The binder covered a patch of β-strands and neighboring loops on the molybdopterin synthase sulfur carrier subunit from Acidobacteriota. Aromatic and small nonpolar side chains made up much of this surface, with charged and polar groups among them.

Target sequence: MKREICIRVMFFASTADVVGKRTIEVLVPEGSKSKELFDKLIAEFPELSDKKLLFAVNQEYANGNEVLRDGDEVAIFTPVSGG

Starting binder, an 89-residue miniprotein: SDDDDPNDSPEVKEAARLIVEEMRKDPEGVDMAILMVRRLGLSPEDLRRVRARLQRIIKRKRQAGDDEGMILVFGLNHVLKELRKILAQ

Predicted starting complex, target first:
């Protein structure tokens, strides 16, 4: 039975507006990949599905294959390009 | 600009500028930014100066703290990670 780890999730730019929060804590099974967390967040906040989302793990852009560790920080944001 | 380090050559300054421009244009464009750096053929010493210059830009953006600046920081941190790998070879 896998133990759970705690991930600090931070919402940037319009994602904070959509969710109504700047920071939450999310529990995931130990050994989870970042994509599993991203999918969980979209399920919890379906309003995010209307946007192109980008993610960072520990202040680096993420592709969904990062193995999460207890206390990791995950940022969620939209592209900022104006065109 | 006020950020300029007089020890940075025009090539180092231009490389950093191209990286920042790419990361602003395409937050997922780290591979393109690294390709640009490799095509410039910079010496390891010049690559270290590019890294240091990007670190100064990151520090300034963190101090400002706005969301657009922090999103740029996330991309630049990834570029720095790739540059460290290149320099470790």
């Amino acid at each position: 039975m896998k133990r759970e780890i705690c991930i600090r999730v931070m919402f940037f730019a319009s994602t904070a507006d959509v969710v109504g929060k700047r920071t939450i804590e999310v529990l995931v099974p130990e050994g989870s990949k970042s994509k599993e967390l991203f999918d969980k967040l979209i399920a919890e906040f379906p309003e995010l599905s209307d946007k192109k989302l980008l993610f960072a793990v520990n202040q680096e852009y993420a592709n969904g294959n990062e193995v999460l560790r207890d206390g990791d920080e995950v940022a969620i944001f939209t592209p900022v390009s104006g065109g | 600009s006020d950020d300029d380090d007089p020890n940075d050559s025009p090539e180092v300054k231009e490389a950093a500028r191209l990286i920042v421009e790419e990361m602003r244009k395409d937050p997922e464009g780290v591979d393109m930014a690294i390709l640009m750096v490799r095509r410039l053929g910079l010496s390891p010493e010049d690559l270290r100066r590019v890294r240091a210059r990007l670190q100064r830009i990151i520090k300034r953006k963190r101090q400002a703290g706005d969301d657009e600046g922090m999103i740029l920081v996330f991309g630049l941190n990834h570029v720095l990670k790739e540059l460290r790998k290149i320099l470790a070879q």

All structures and effects on binding described here were estimates from a structure prediction model, and none was measured.

In the starting complex, helix 4 of the binder supplied most of the contacts, and the loop holding Pro27 and Glu28 lay against target Leu54. Each mutant was built from and compared with the parent, meaning the best design up to that point.

In terms of predicted binding, P27W+F74D+K81R made the binder far inferior to the parent. In the parent, Pro27 had rested on target Leu54 and Tyr61, and Lys81 had paired with target Glu60. Phe74 had nestled among Phe12, Ala56, Gln59, Tyr61, Ala75 and Phe77 of the target. The mutant could not be placed reliably, so its contacts were unknown. Burying a carboxylate in that largely nonpolar pocket was a likely cost, although the mutations were not separated.

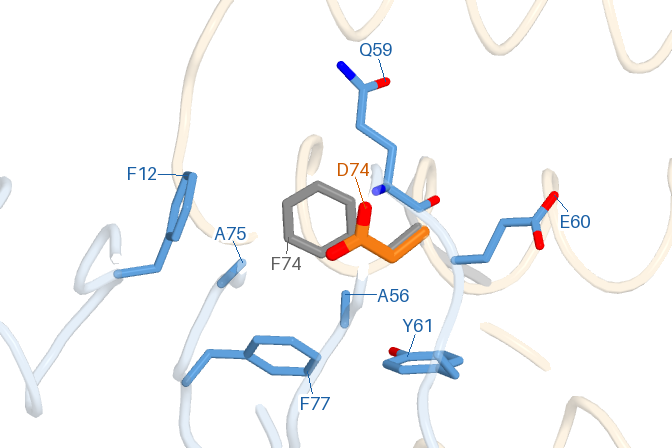
F74D overlaid on the parent's pose near target Phe12, Tyr61 and Phe77, with the old side chain gray, the new one orange and target residues blue. Each close-up shows one of several predicted models, with close polar atoms joined by dashes; only those that persist from model to model count as bonds in the text.

The modelled affinity of D67E+E68W+F74H was much lower than the parent's. Asp67 had formed a salt bridge with target Arg22 and a hydrogen bond to the backbone of Ala13, while Glu68 had leaned on target Val80. No dependable binding mode emerged. Histidine kept a ring at position 74, but a smaller, more polar one, which may have contributed.

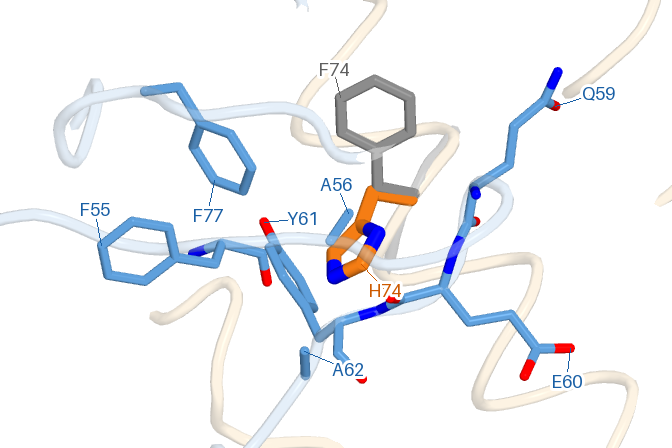
F74H overlaid on the parent's pose near target Ala56, Tyr61 and Phe77.

Grafting E68R+N77F+K81L onto the parent loosened its predicted grip and left its placement uncertain. Asn77 had hydrogen-bonded to the backbone of target Gln59, next to the salt bridge between Lys81 and target Glu60. Phenylalanine and leucine side chains could supply neither interaction, a plausible reason for the decline, though Arg68 could not be excused.

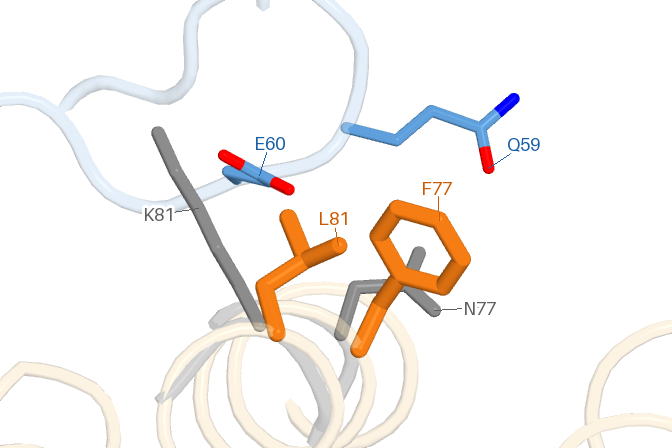
N77F+K81L overlaid on the parent's pose beside target Gln59 and Glu60.

With F74W, binding fell steeply according to the model, and no convincing complex formed. Tryptophan was still aromatic, so the result suggested that the pocket floored by target Ala56 and Ala75 could not accommodate the larger indole. Even a chemically conservative mutation can be costly where packing is close.

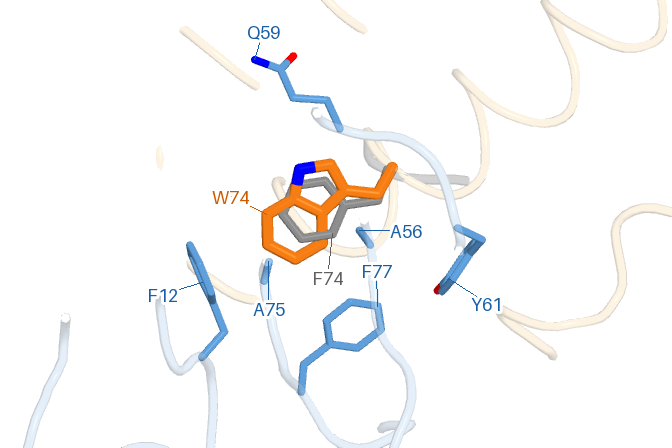
F74W among target Phe12, Ala56, Tyr61, Ala75 and Phe77.

When E68Y was introduced, the computed verdict was essentially no change. Tyrosine lay against target Val80 just as glutamate had. Neither the negative charge nor an added ring seemed to matter much here, and the parent was retained.

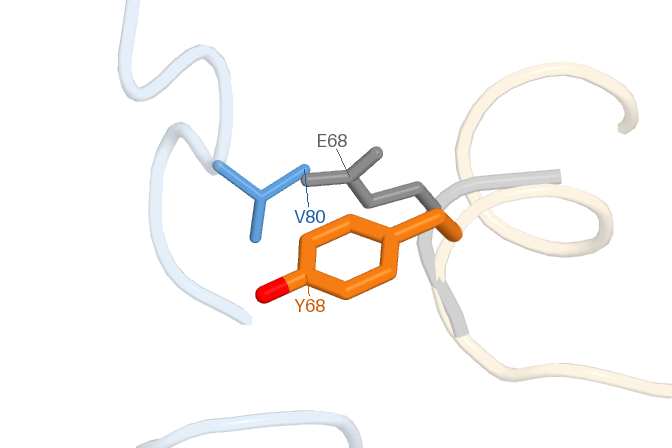
E68Y beside target Val80.

For binding the target, P27V+E68S+I71A was predicted to be inferior to the parent. Ile71 had packed against target Phe77, and its backbone had hydrogen-bonded to Tyr61. Alanine removed most of that nonpolar bulk, while valine gave up the backbone restraint of Pro27 and serine shortened the side chain facing target Val80. With the mutant's position unresolved, the loss could not be assigned to any one of them.

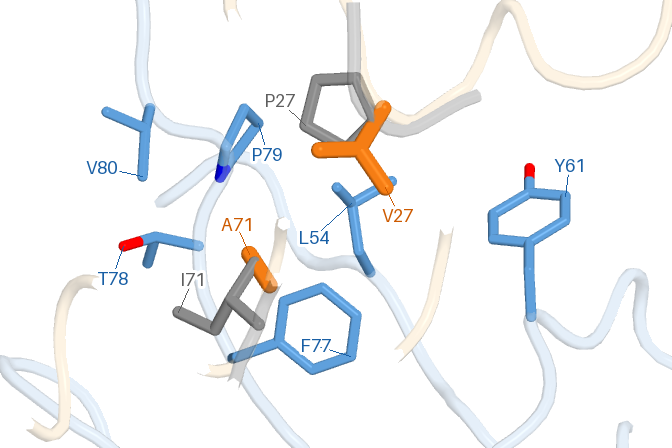
I71A and P27V near target Leu54, Tyr61 and Phe77.

The expected affinity of R62H was about the same as the parent's. Histidine, on helix 3, preserved the hydrogen bond that arginine had made to target Gln59, suggesting that more than one polar side chain could serve. Binder Pro27 also picked up a contact with target Pro79, but the mutation was not kept.

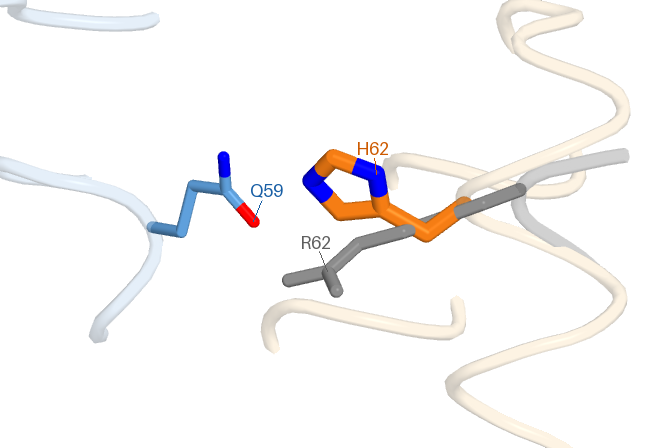
R62H beside target Gln59.

Adding D67E+V73I+H78Y left the modelled grip practically unchanged. Glu67 kept the packing on target Phe12 and the hydrogen bond to the Ala13 backbone, but lost the Arg22 salt bridge and the packing on Ala13. Ile73 only grazed target Gln59, as valine had. Tyr78 settled against target Tyr61, which histidine had merely brushed. Gains and losses may have cancelled, or each may have been small, and the parent stood.

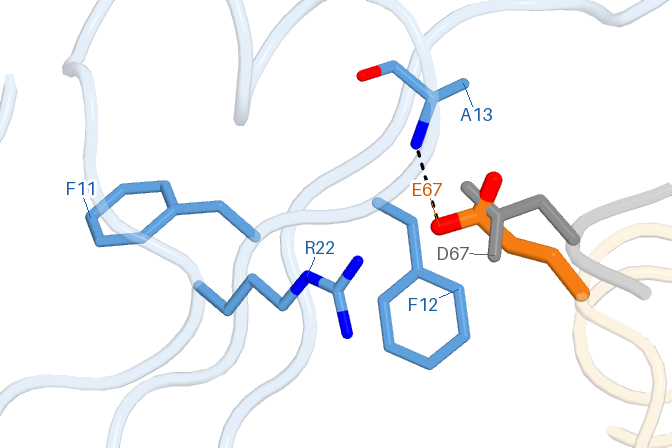
D67E near target Phe12, Ala13 and Arg22.

N77W was tried, and predicted binding dropped sharply, with no trustworthy arrangement of the two proteins. The compact amide of Asn77 had reached the backbone of target Gln59. A bulky ring probably could not fit there and maintain that bond, a reading consistent with the earlier mutant containing N77F.

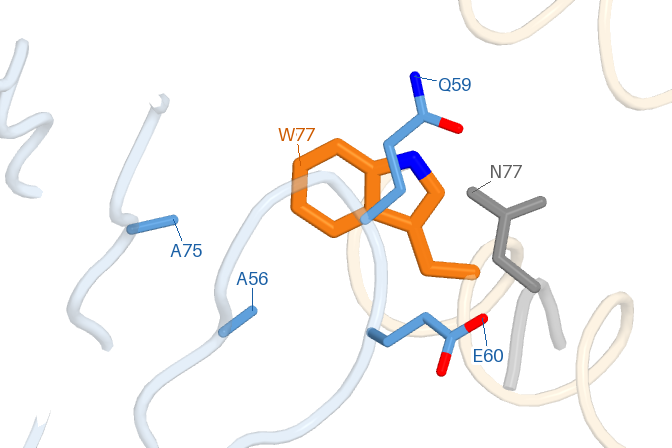
N77W near target Gln59 and Glu60.

Introducing E28M led to a predicted impairment, and the model could not settle on a complex. Glu28 had both packed on target Leu54 and formed a salt bridge with Lys52. Methionine could offer nonpolar packing but was a poor partner for an ammonium group, so this loop position seemed to prefer a polar side chain.

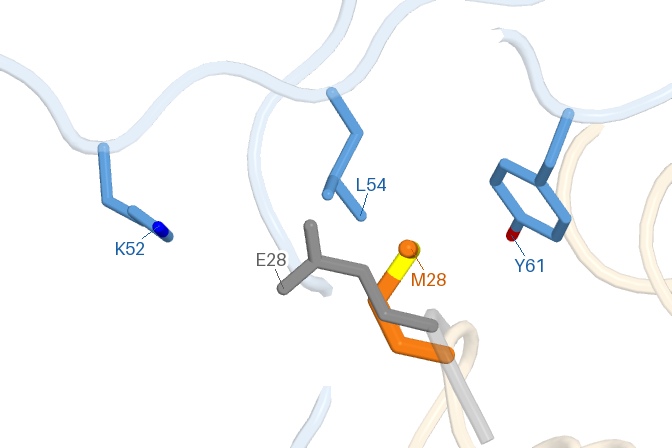
E28M near target Lys52, Leu54 and Tyr61.

D67K made the binder far inferior to the parent in computed binding, with no credible docked position. It put a positive charge where aspartate had paired with target Arg22 and accepted a hydrogen bond from the Ala13 backbone. The mutant containing Glu67 had managed without the salt bridge, so repulsion or loss of the hydrogen-bond acceptor was a likelier explanation than the missing bridge alone.

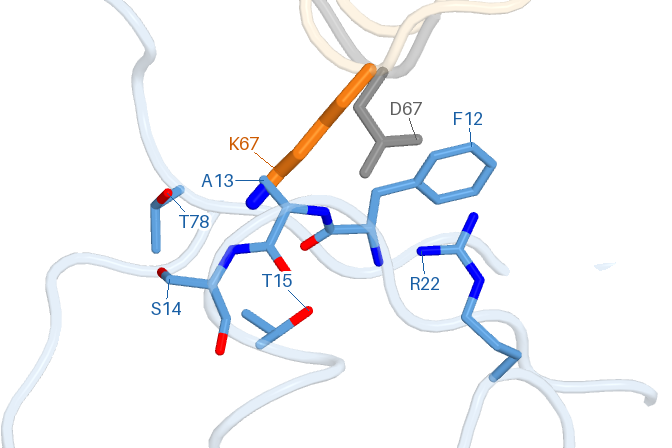
D67K overlaid on the parent's pose near target Phe12, Ala13 and Arg22.

The affinity predicted for E68I+I71M+F74S was much lower, and its interface was undefined. Serine would have left the pocket of Phe74 largely empty, while flexible methionine replaced the branched Ile71 on target Phe77. The vacant pocket was the chief suspect, but this combination could not prove it.

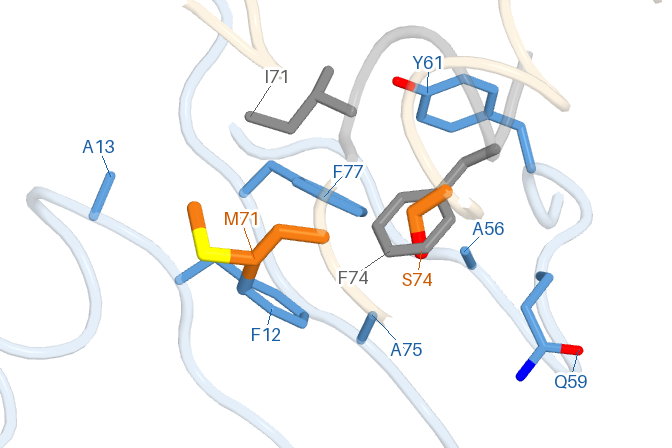
F74S and I71M near target Phe12, Tyr61 and Phe77.

Placing F74Q on the parent greatly weakened its modelled hold, again without a well-defined complex. A polar amide presumably could not replace the phenyl ring against target Phe12, Tyr61 and Phe77. Together with F74W, this single mutation implied that the pocket selected for both shape and nonpolar character.

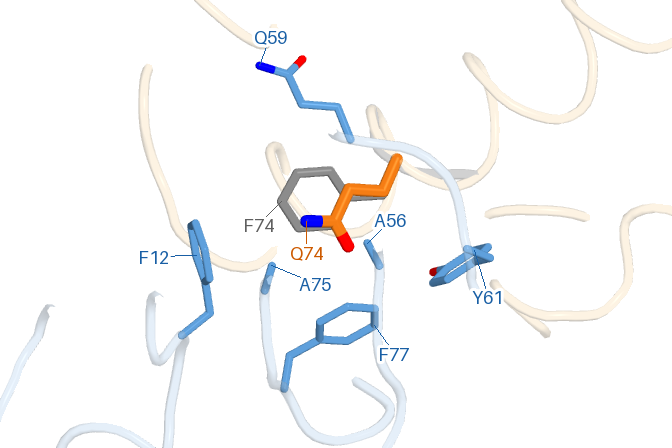
F74Q overlaid on the parent's pose among target Phe12, Tyr61 and Phe77.

With P27Y, binding rose according to the model. Proline had touched target Leu54 and Tyr61, whereas tyrosine spread over Lys52, Leu54 and Pro79 and made a backbone hydrogen bond to Tyr61. Elsewhere, binder Val30 came to rest on target Tyr61, and Ile71 on Val80. This broader coverage probably accounted for the gain, and P27Y became the parent.

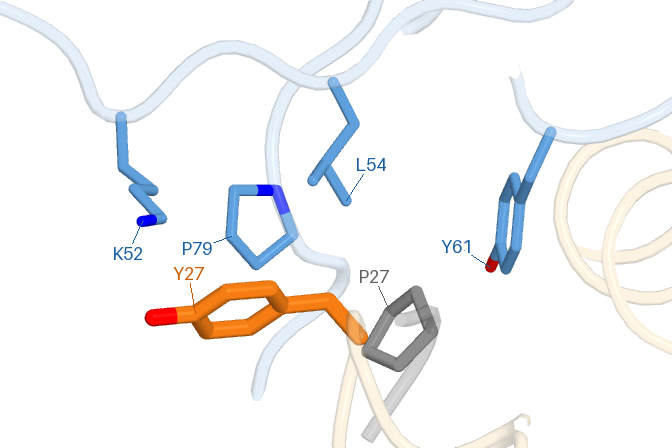
P27Y near target Lys52, Leu54, Tyr61 and Pro79.

When R62M+I71L+K81N was introduced, the predicted result was severe impairment. Methionine gave up the hydrogen bond to target Gln59, asparagine could form no salt bridge with Glu60, and leucine altered the shape presented to Phe77 and Val80. No reliable structure was available to distinguish these possible costs.

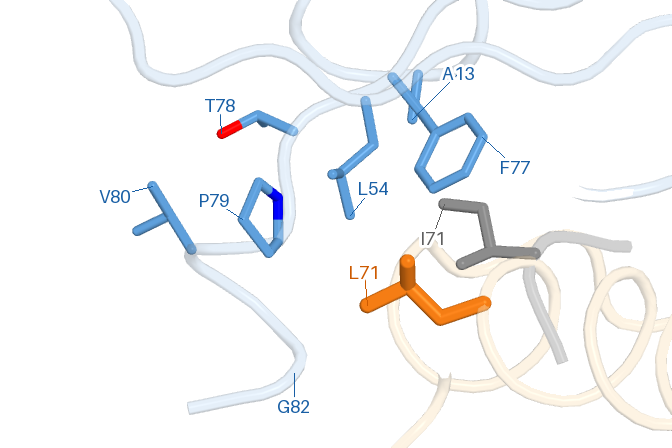
I71L near target Leu54, Phe77 and Val80.

In predicted binding, Y27P+E28S+H78Y was far superior to the parent. The restored Pro27 traded tyrosine's wider contacts for packing on target Leu54 and Phe77. Glu28 had only skimmed the target in this parent, but Ser28 hydrogen-bonded to Lys52 and packed on Leu54 and Tyr61. Tyr78 lay against target Glu60, where histidine had only brushed Tyr61.

Binder Phe74 exchanged its packing on target Tyr61 for a backbone-to-backbone hydrogen bond with it, and Asn77 and Lys81 gained packing on Glu60. These shifts suggested that helix 4 had seated itself differently, though no single mutation could take the credit. The mutant became the parent, displacing a tyrosine that had itself been an improvement.

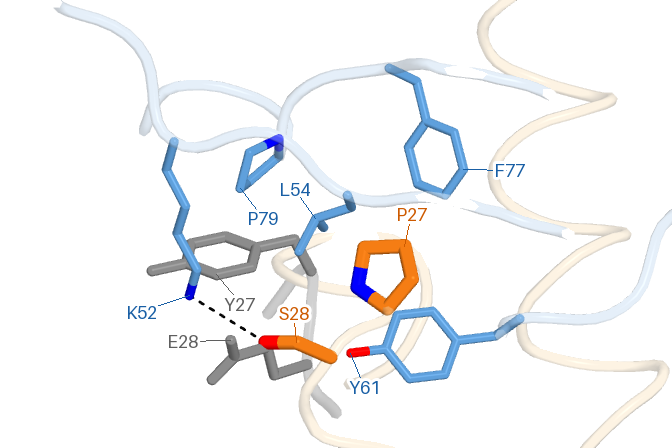
Y27P+E28S near target Lys52, Leu54, Tyr61 and Phe77.

The computed affinity of G29S+R62K+E68I was higher than that of this parent. Ser29, like glycine, made no lasting contact, and Lys62 maintained the hydrogen bond to target Gln59. Ile68 just reached target Ala13, where glutamate had made no stable contact, and binder Tyr78 moved from Glu60 to Tyr61. These modest changes did not clearly explain the improvement, but all three mutations were kept.

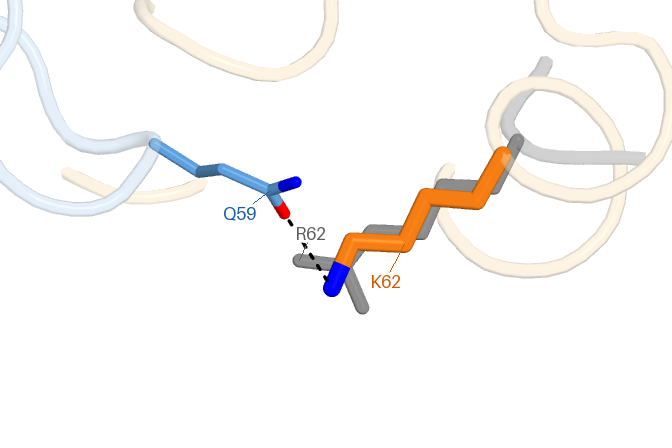
R62K beside target Gln59.

That mutant was the best design overall. It differed from the start by E28S+G29S+R62K+E68I+H78Y and was predicted to bind far better, with a confidently modelled interface.

Final binder: SDDDDPNDSPEVKEAARLIVEEMRKDPSSVDMAILMVRRLGLSPEDLRRVRARLQRIIKRKKQAGDDIGMILVFGLNYVLKELRKILAQ

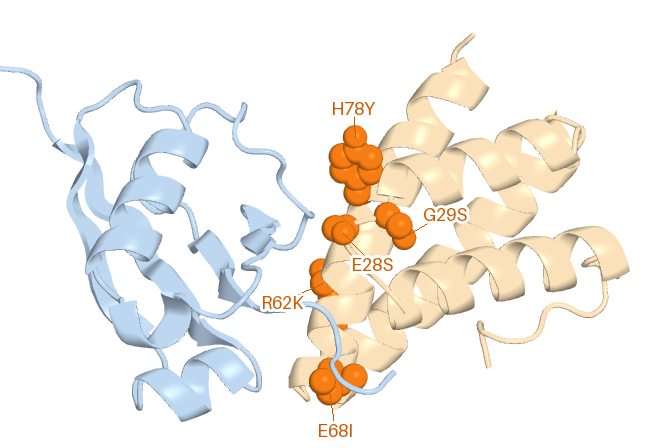
The final complex, with the target pale blue, the binder pale orange and side chains that differ from the start as orange spheres.

The predictions favored phenylalanine at binder position 74, in the pocket lined by target Phe12, Ala56, Ala75 and Phe77, with nonpolar Met70 and Ile71 packing alongside. Around this core they favored a carboxylate at 67 facing target Ala13 and Arg22, and a compact amide at 77 for the Gln59 backbone. The best design also kept a hydrogen-bonding side chain at 62 for target Gln59 and lysine at 81 for Glu60, although removal of either was tested only in combinations.

Target Leu54 and Tyr61 were best covered by the combination of a small polar Ser28, Val30 and Tyr78, with Pro27 on neighboring Phe77. Position 68 tolerated varied side chains. The predictions argued against a polar or larger residue at 74, a positive charge at 67, a bulky ring at 77 and methionine at 28.